# Mutations at the interface of a minibinder with a DUF3558 protein

The target is a DUF3558 domain-containing protein from Corynebacterium.

Target sequence: MKRTVALVALLPLAACAPSQDLQEHLLHDAPFTLADVARESTGKTVDRAYAWCPYHDASQAAALGFNEQDFFSINRNPSAWETRTGIGLIFTDGSSSVEWFEPEEINACGNGIESGTELDPGAELRTHVEKVGYSGSSSGIDQREVRVLER

Starting binder sequence: MKSDRENIRELLANLFGGRVTDQEERKRILKSFVSSPRLKKALVRLMESGKISGYVSHFLVKMAEEFGVDIFN

Predicted starting complex, target first:
Amino acid sequence: MKRTVALVALLPLAACAPSQDLQEHLLHDAPFTLADVARESTGKTVDRAYAWCPYHDASQAAALGFNEQDFFSINRNPSAWETRTGIGLIFTDGSSSVEWFEPEEINACGNGIESGTELDPGAELRTHVEKVGYSGSSSGIDQREVRVLER
Amino acid sequence: MKSDRENIRELLANLFGGRVTDQEERKRILKSFVSSPRLKKALVRLMESGKISGYVSHFLVKMAEEFGVDIFN
Repeated sequence: MKRTVALVALLPLAACAPSQDLQEHLLHDAPFTLADVARESTGKTVDRAYAWCPYHDASQAAALGFNEQDFFSINRNPSAWETRTGIGLIFTDGSSSVEWFEPEEINACGNGIESGTELDPGAELRTHVEKVGYSGSSSGIDQREVRVLER
Repeated sequence: MKSDRENIRELLANLFGGRVTDQEERKRILKSFVSSPRLKKALVRLMESGKISGYVSHFLVKMAEEFGVDIFN
């Protein structure tokens, strides 16, 4: 019988959670740039930035330089693929990231933006609140307030 | 062989996922889809349940209105 003490990494459990740095900025009215937030959070320089929208094409993402791991939460969940929006960054060192948002909180695609739409990493980004929702009924609709990225 | 859910996902991917950009082809695809009463009803149920996001539902309704396609009746 072996006493195997599993080397439980002393990493904080929060270190395994996805980054939410863009979400924190998007939920506030103060303007920011993708370049500034990325430098603060990762120390990296943004080369290109893209919006990722529902029903995106995985081969388009690969062609733009994103890794399959950037889409991990989406690739295993068709419901997320159909509903979530995200902001993807390609860094000058060739690495990539995507921050995915809850559809009830943030719409990174604005008014009908197609996936792979390029964002200017140095531009001041702003959001506004919209009521979004739909019912097939002619009676009352339960609307949700969503922060929508301005173009 | 495809389920109703898979057919609906393919419709929405074609219309909103960048696969079909020609407006006459989008109109043809949507018209063909709603010609099936079963798929039409399944689509409406998914929109009503919120499994299709309100964002996507909004643009589907706008597209249907632009094309003169009735997706509810």

All structures and binding effects described here are computed rather than measured.

## Helix 1, the following loop and the start of helix 4

Once binder leucine 12 is mutated to threonine, the binder is predicted to grip the target more loosely than the starting design, which remains the running best. Leu12, in helix 1, rests against target Tyr55. The variant cannot be placed reliably on the target, but the smaller, more polar threonine plausibly covers the aromatic ring less well.

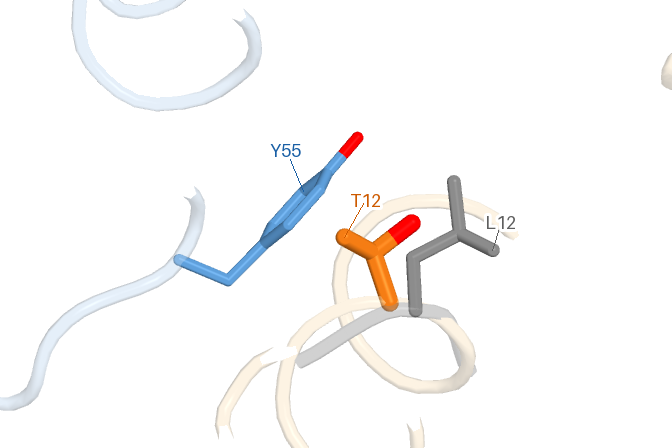
Leucine 12 to threonine, overlaid on the earlier pose beside target Tyr55, with the old side chain in gray, the new one in orange and target residues in blue. Each close-up shows one of several predicted models, with close polar atoms joined by dashes; some don't hold up in repeat predictions, and the text doesn't count them.

For glycine 54 to leucine, the computed verdict is an improved binder. Gly54, in helix 4, only grazes target Val132 and Gly133, whereas leucine lies against both and reaches target Arg144. The added side chain probably fills space that glycine leaves empty. This variant becomes the running best.

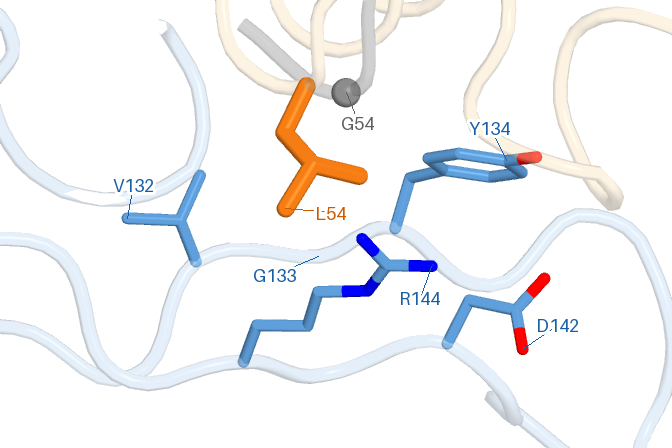
Glycine 54 to leucine, with target Val132, Gly133, Tyr134 and Arg144.

The predicted effect of glycine 17 to phenylalanine is a large reduction in binding, and glycine stays. Gly17 sits in the loop after helix 1, just brushing target Tyr55. The variant yields no dependable model of the complex; the ring may not fit, or the loop may need the backbone freedom of glycine.

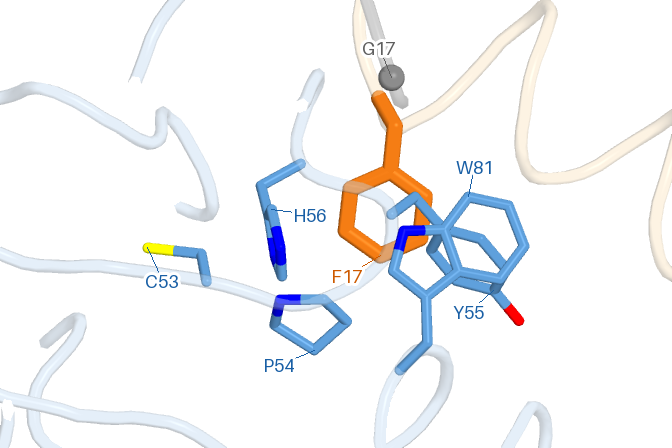
Glycine 17 to phenylalanine, overlaid on the earlier pose near target Pro54, Tyr55, His56 and Trp81.

## The face of helix 4

Mutating phenylalanine 59 to glutamate is predicted to strengthen binding. The ring of Phe59 lies against target Asn111, Gly112 and Ile113. Glutamate instead meets target Gly110 and hydrogen-bonds to target Asn107 and the backbone of Asn111. This polar loop appears to suit a hydrogen-bond acceptor, despite the like charge of target Glu130 nearby.

Other contacts shift and may contribute. Binder Phe16 gains a backbone hydrogen bond with target Ser115, binder His58 bonds to target Glu130, and binder Tyr55 meets target Glu104. Meanwhile, binder Arg5, Phe16 and Phe72 lose their contacts with target Glu82, Ile113 and Tyr134, respectively. Glu59 is carried forward.

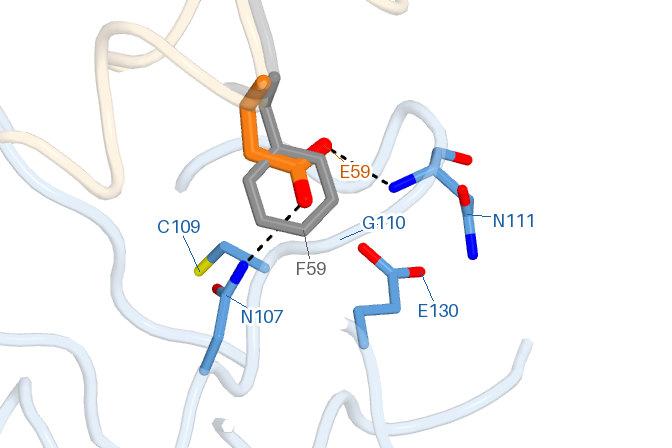
Phenylalanine 59 to glutamate, with the old binder overlaid on the new pose near target Asn107, Gly110, Asn111 and Glu130.

With its own tyrosine 55 mutated to leucine, the design ends up a stronger binder in the prediction. The tyrosine contacts target Pro103, Glu104, Val132 and Val146, while leucine settles against target Pro103 and Asn107. Binder Met47 and Phe72 also gain contact with target Tyr134, and binder His58 hydrogen-bonds to the backbone of target Gly133. A smaller side chain may let the helix seat better. Leu55 joins the running best.

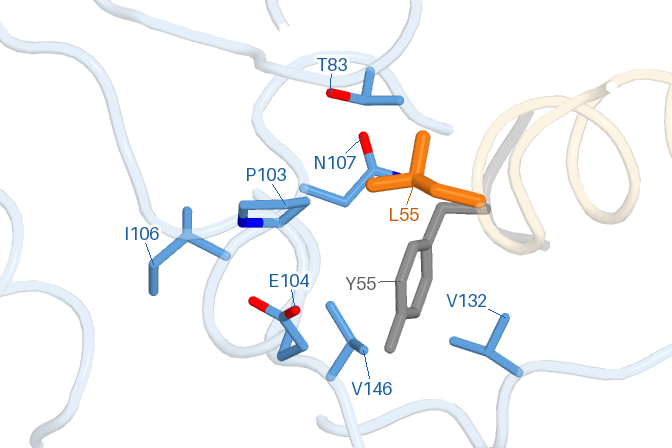
Binder tyrosine 55 to leucine, with target Pro103, Glu104, Asn107, Val132 and Val146.

Glutamate 59 to lysine leaves the predicted hold on the target far looser. Lysine hydrogen-bonds to the backbone of target Cys109 and Ile113, but the bond to target Asn107 disappears. So do the contacts of binder Arg9, Phe16 and His58 with target Tyr55, Ser115 and Glu130, respectively. Removing the like charge near target Glu130 apparently cannot repay these losses, and the mutation is dropped.

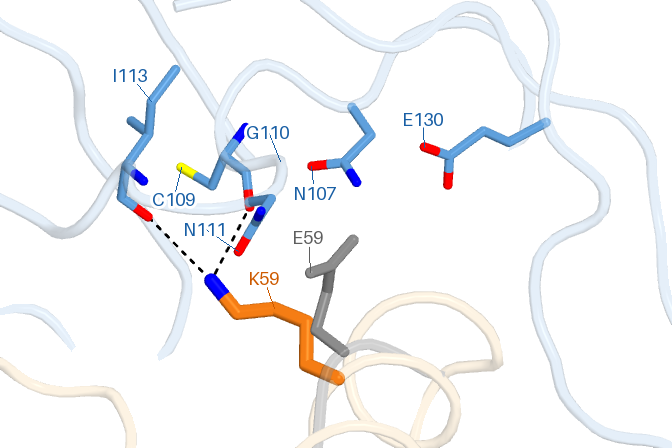
Glutamate 59 to lysine, with target Asn107, Cys109, Ile113 and Glu130.

Once glutamate 59 is mutated to leucine, the binder is expected to grip far more loosely than the running best does. Leucine only skims target Asn107, Cys109 and Gly110, and binder Phe16 again loses its backbone bond with target Ser115. Since glutamate outranks phenylalanine, lysine and leucine, this position probably calls for a side chain that accepts hydrogen bonds. Glu59 stays.

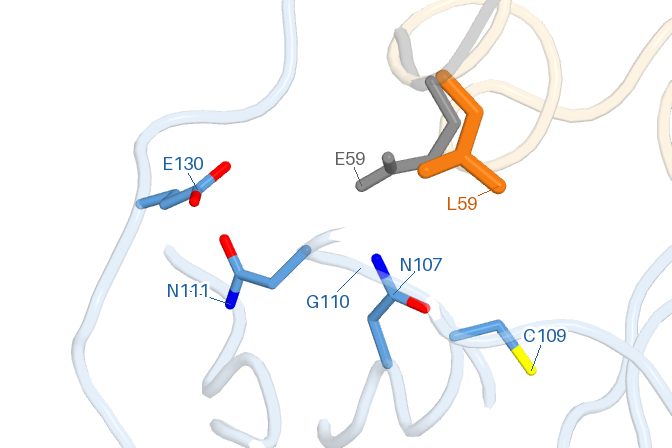
Glutamate 59 to leucine, with target Asn107, Cys109, Gly110 and Glu130.

For lysine 62 to threonine, the computed verdict is an impaired binder. Lys62, further along helix 4, forms a salt bridge with target Glu130, whereas the short, neutral threonine makes no lasting contact. Binder Arg9 also parts from target Tyr55. The missing charge pair is the likely cause, and lysine is retained.

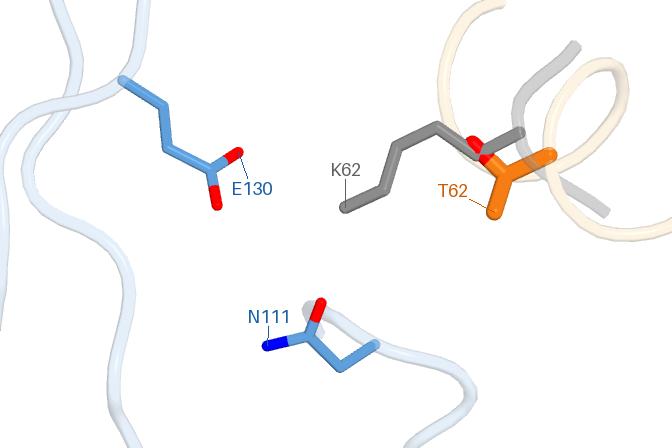
Lysine 62 to threonine, with target Asn111 and Glu130.

## Around target Tyr134, Trp81 and Glu130

Relative to the running best, glutamate 48 to leucine does essentially nothing to predicted binding. Glu48, in helix 3, lightly touches target Tyr134, Gly136 and Ser138. Leucine sits more firmly against target Tyr134, but binder Phe72 loses its contact with that residue, so the changes may cancel. The mutation is not carried forward.

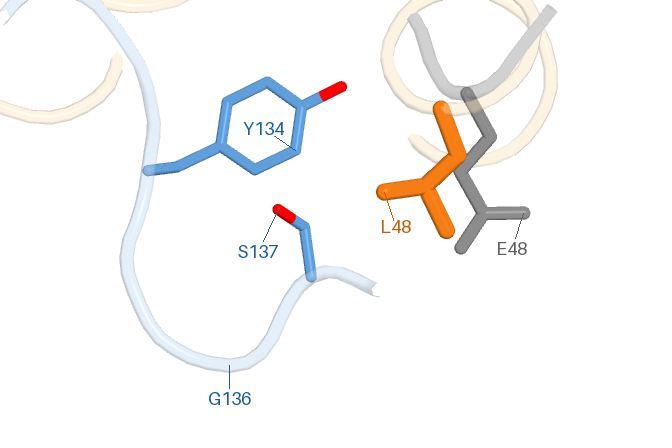
Glutamate 48 to leucine, with target Tyr134, Gly136 and Ser137.

Mutating alanine 13 to tyrosine is predicted to weaken binding. Ala13, in helix 1, scarcely reaches target Tyr55. The new ring lies against target Tyr55 and Trp81 and hydrogen-bonds to target Asp57, while binder Arg9 loses contact with target Tyr55. These mostly favorable-looking changes do not explain the result. The running best is unchanged.

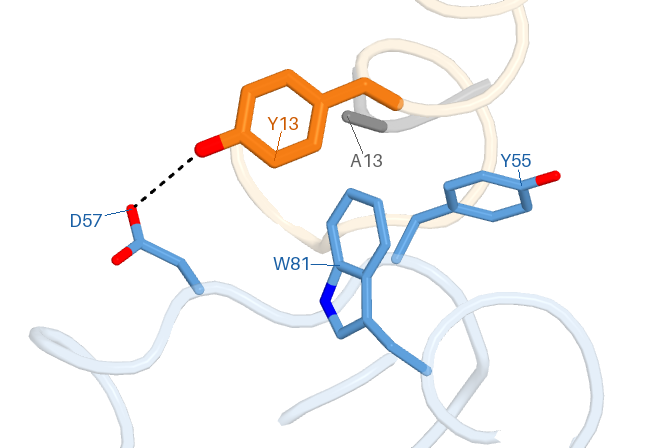
Alanine 13 to tyrosine, with target Tyr55, Asp57 and Trp81.

With lysine 62 mutated to glycine, the design ends up a weaker binder in the prediction. The salt bridge with target Glu130 vanishes, as do the hydrogen bonds of binder His58 to that residue and of binder Phe16 to target Ser115. New contacts with target Tyr55 and Ile113 seem not to compensate. As with threonine, the lost charge is a likely cause, and glycine may also destabilize the helix. Lys62 stays.

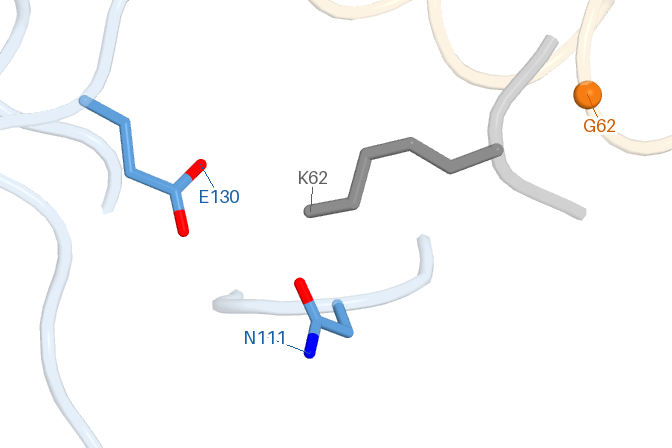
Lysine 62 to glycine, with target Asn111 and Glu130.

Alanine 13 to lysine leaves the predicted hold on the target tighter. Where alanine only grazes target Tyr55, lysine lies along both that ring and target Trp81. Tyrosine reaches the same rings, and both variants lose the contact of binder Arg9 with target Tyr55, so the difference may lie in a flexible, positively charged chain suiting these aromatic surfaces better than a rigid ring. Lys13 enters the running best.

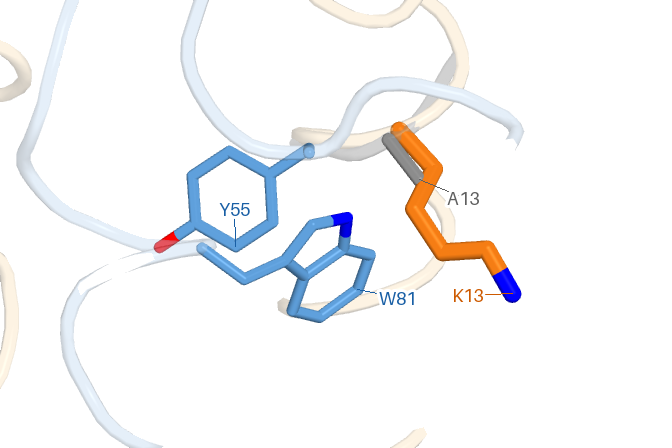
Alanine 13 to lysine, with target Tyr55 and Trp81.

## Helices 1 and 2 against target Tyr55 and Glu114

Once arginine 26 is mutated to phenylalanine, the binder is expected to grip far more loosely than the running best does. Arg26, in helix 2, forms a salt bridge with target Glu114. Phenylalanine still touches that residue but offers its carboxylate no opposite charge, which probably accounts for the loss. Binder Arg9 also leaves target Trp81. The mutation is discarded.

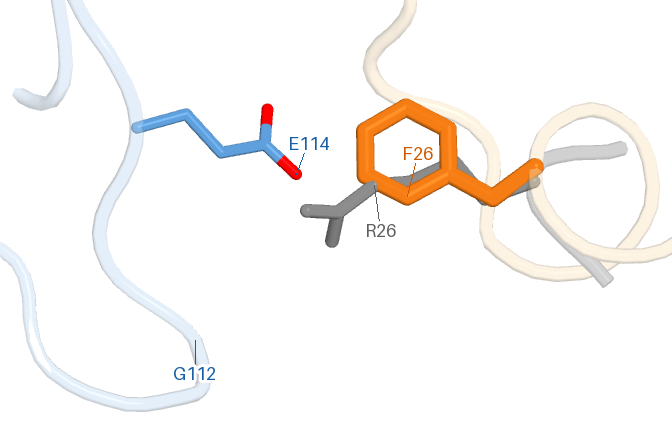
Arginine 26 to phenylalanine, with target Gly112 and Glu114.

For leucine 12 to tyrosine, the computed verdict is a severely impaired binder. The variant's placement is too uncertain to show what replaces the contact of leucine with target Tyr55. A bulky ring with a polar tip may simply not fit there. Leu12 is retained.

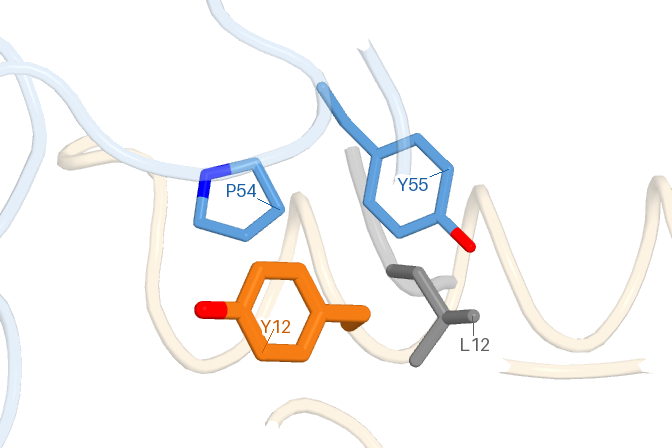
Leucine 12 to tyrosine, with target Pro54 and Tyr55.

The predicted effect of arginine 26 to lysine is to improve binding. Both side chains form the salt bridge with target Glu114, so the contacts do not explain the gain. Read alongside phenylalanine, the result suggests that this position needs a positive charge and that lysine presents it more comfortably. Lys26 is carried forward.

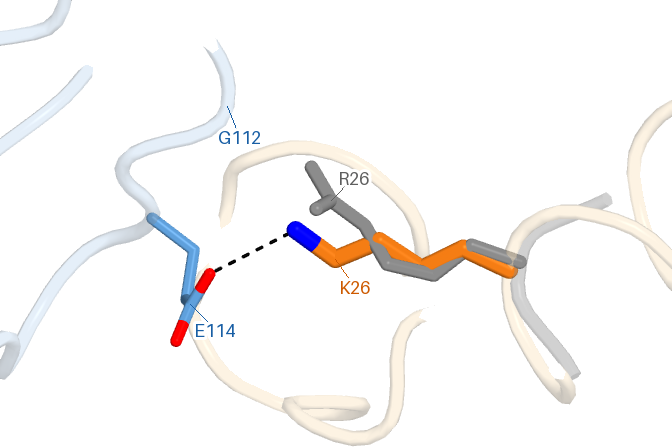
Arginine 26 to lysine, with target Gly112 and Glu114.

Mutating phenylalanine 16 to isoleucine is predicted to weaken binding. Phe16, at the end of helix 1, hydrogen-bonds through its backbone to target Ser115; isoleucine instead leans on target Pro54. Binder Lys13 and Thr21 lose touch with target Tyr55 and Glu114, respectively, although contacts form around target Tyr134. The beta-branched side chain may shift the helix end and its backbone partners. Phe16 stays.

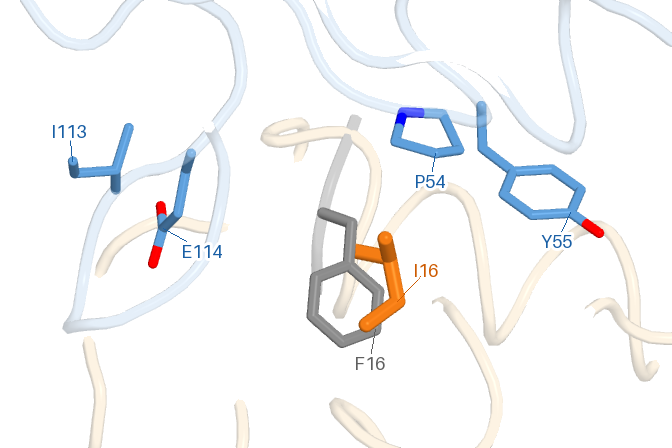
Phenylalanine 16 to isoleucine, with target Pro54, Tyr55, Ile113 and Glu114.

With arginine 19 mutated to glutamate, the design ends up a much weaker binder in the prediction. Neither residue at this loop position keeps a consistent contact with the target, and binder Glu48 even gains one with target Tyr134, so the contacts offer no explanation. Reversing the charge might disturb the loop or repel acidic target residues from a distance. Arg19 is kept.

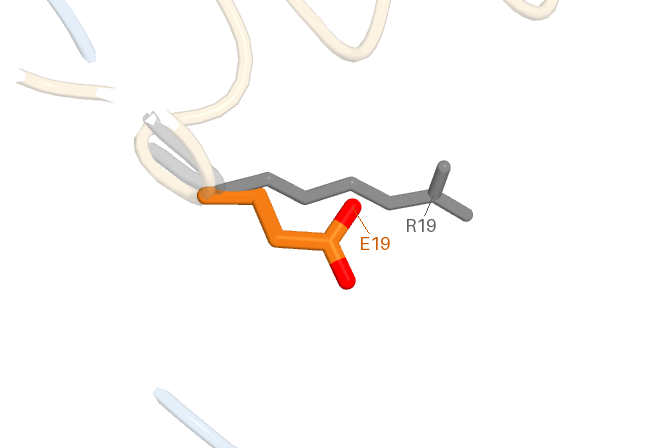
Arginine 19 to glutamate, with no target residue near enough to be drawn.

Leucine 12 to isoleucine leaves the predicted hold on the target looser. Both isomers rest against target Tyr55, but in the variant binder Val56 loses its own contact with that residue. Together with threonine and tyrosine, this suggests that the shape of leucine matters as well as its hydrophobicity. The mutation is not adopted.

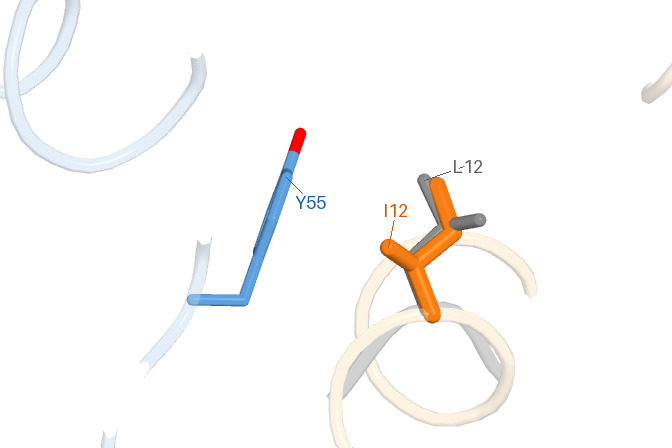
Leucine 12 to isoleucine, with target Tyr55.

## The interface as a whole

The best design overall combines alanine 13 to lysine, arginine 26 to lysine, glycine 54 to leucine, tyrosine 55 to leucine and phenylalanine 59 to glutamate. It is predicted to bind far better than the starting design, and its interface is modelled with confidence.

Final binder sequence: MKSDRENIRELLKNLFGGRVTDQEEKKRILKSFVSSPRLKKALVRLMESGKISLLVSHELVKMAEEFGVDIFN

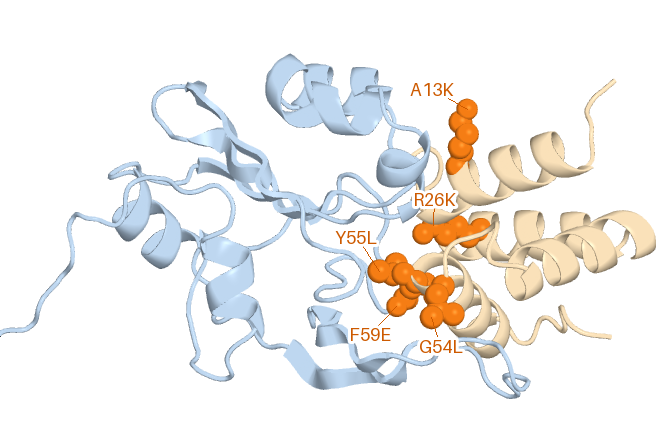
The whole final complex, with the target in pale blue, the binder in pale orange and the side chains that differ from the start as orange spheres.

Around target Tyr55 and Trp81, the predictions favor a closely fitted binder surface made of Leu12, Val56 and a long, flexible Lys13, with binder Phe16 supplying backbone bonds to target Ser115. They favor positive charges opposite the target's glutamates: binder Arg9, Lys26 and Lys62 pair with target Glu82, Glu114 and Glu130, respectively. On helix 4 they favor medium-sized aliphatic side chains at positions 54 and 55, and a hydrogen-bond acceptor at 59 facing target Asn107 and Asn111. Binder His58 bonds to target Glu130, and binder Val61 and Phe72 cover target Tyr134, although, like binder Arg9 and Val56, these residues are not varied in any trial.

The predictions disfavor aromatic rings at binder positions 12, 13, 17 and 26, and beta-branched residues at 12 and 16. They also argue against removing the positive charge at 26 or 62, replacing binder Glu59 with a nonpolar or basic residue, and reversing the charge of binder Arg19, even though it lies outside the contact surface.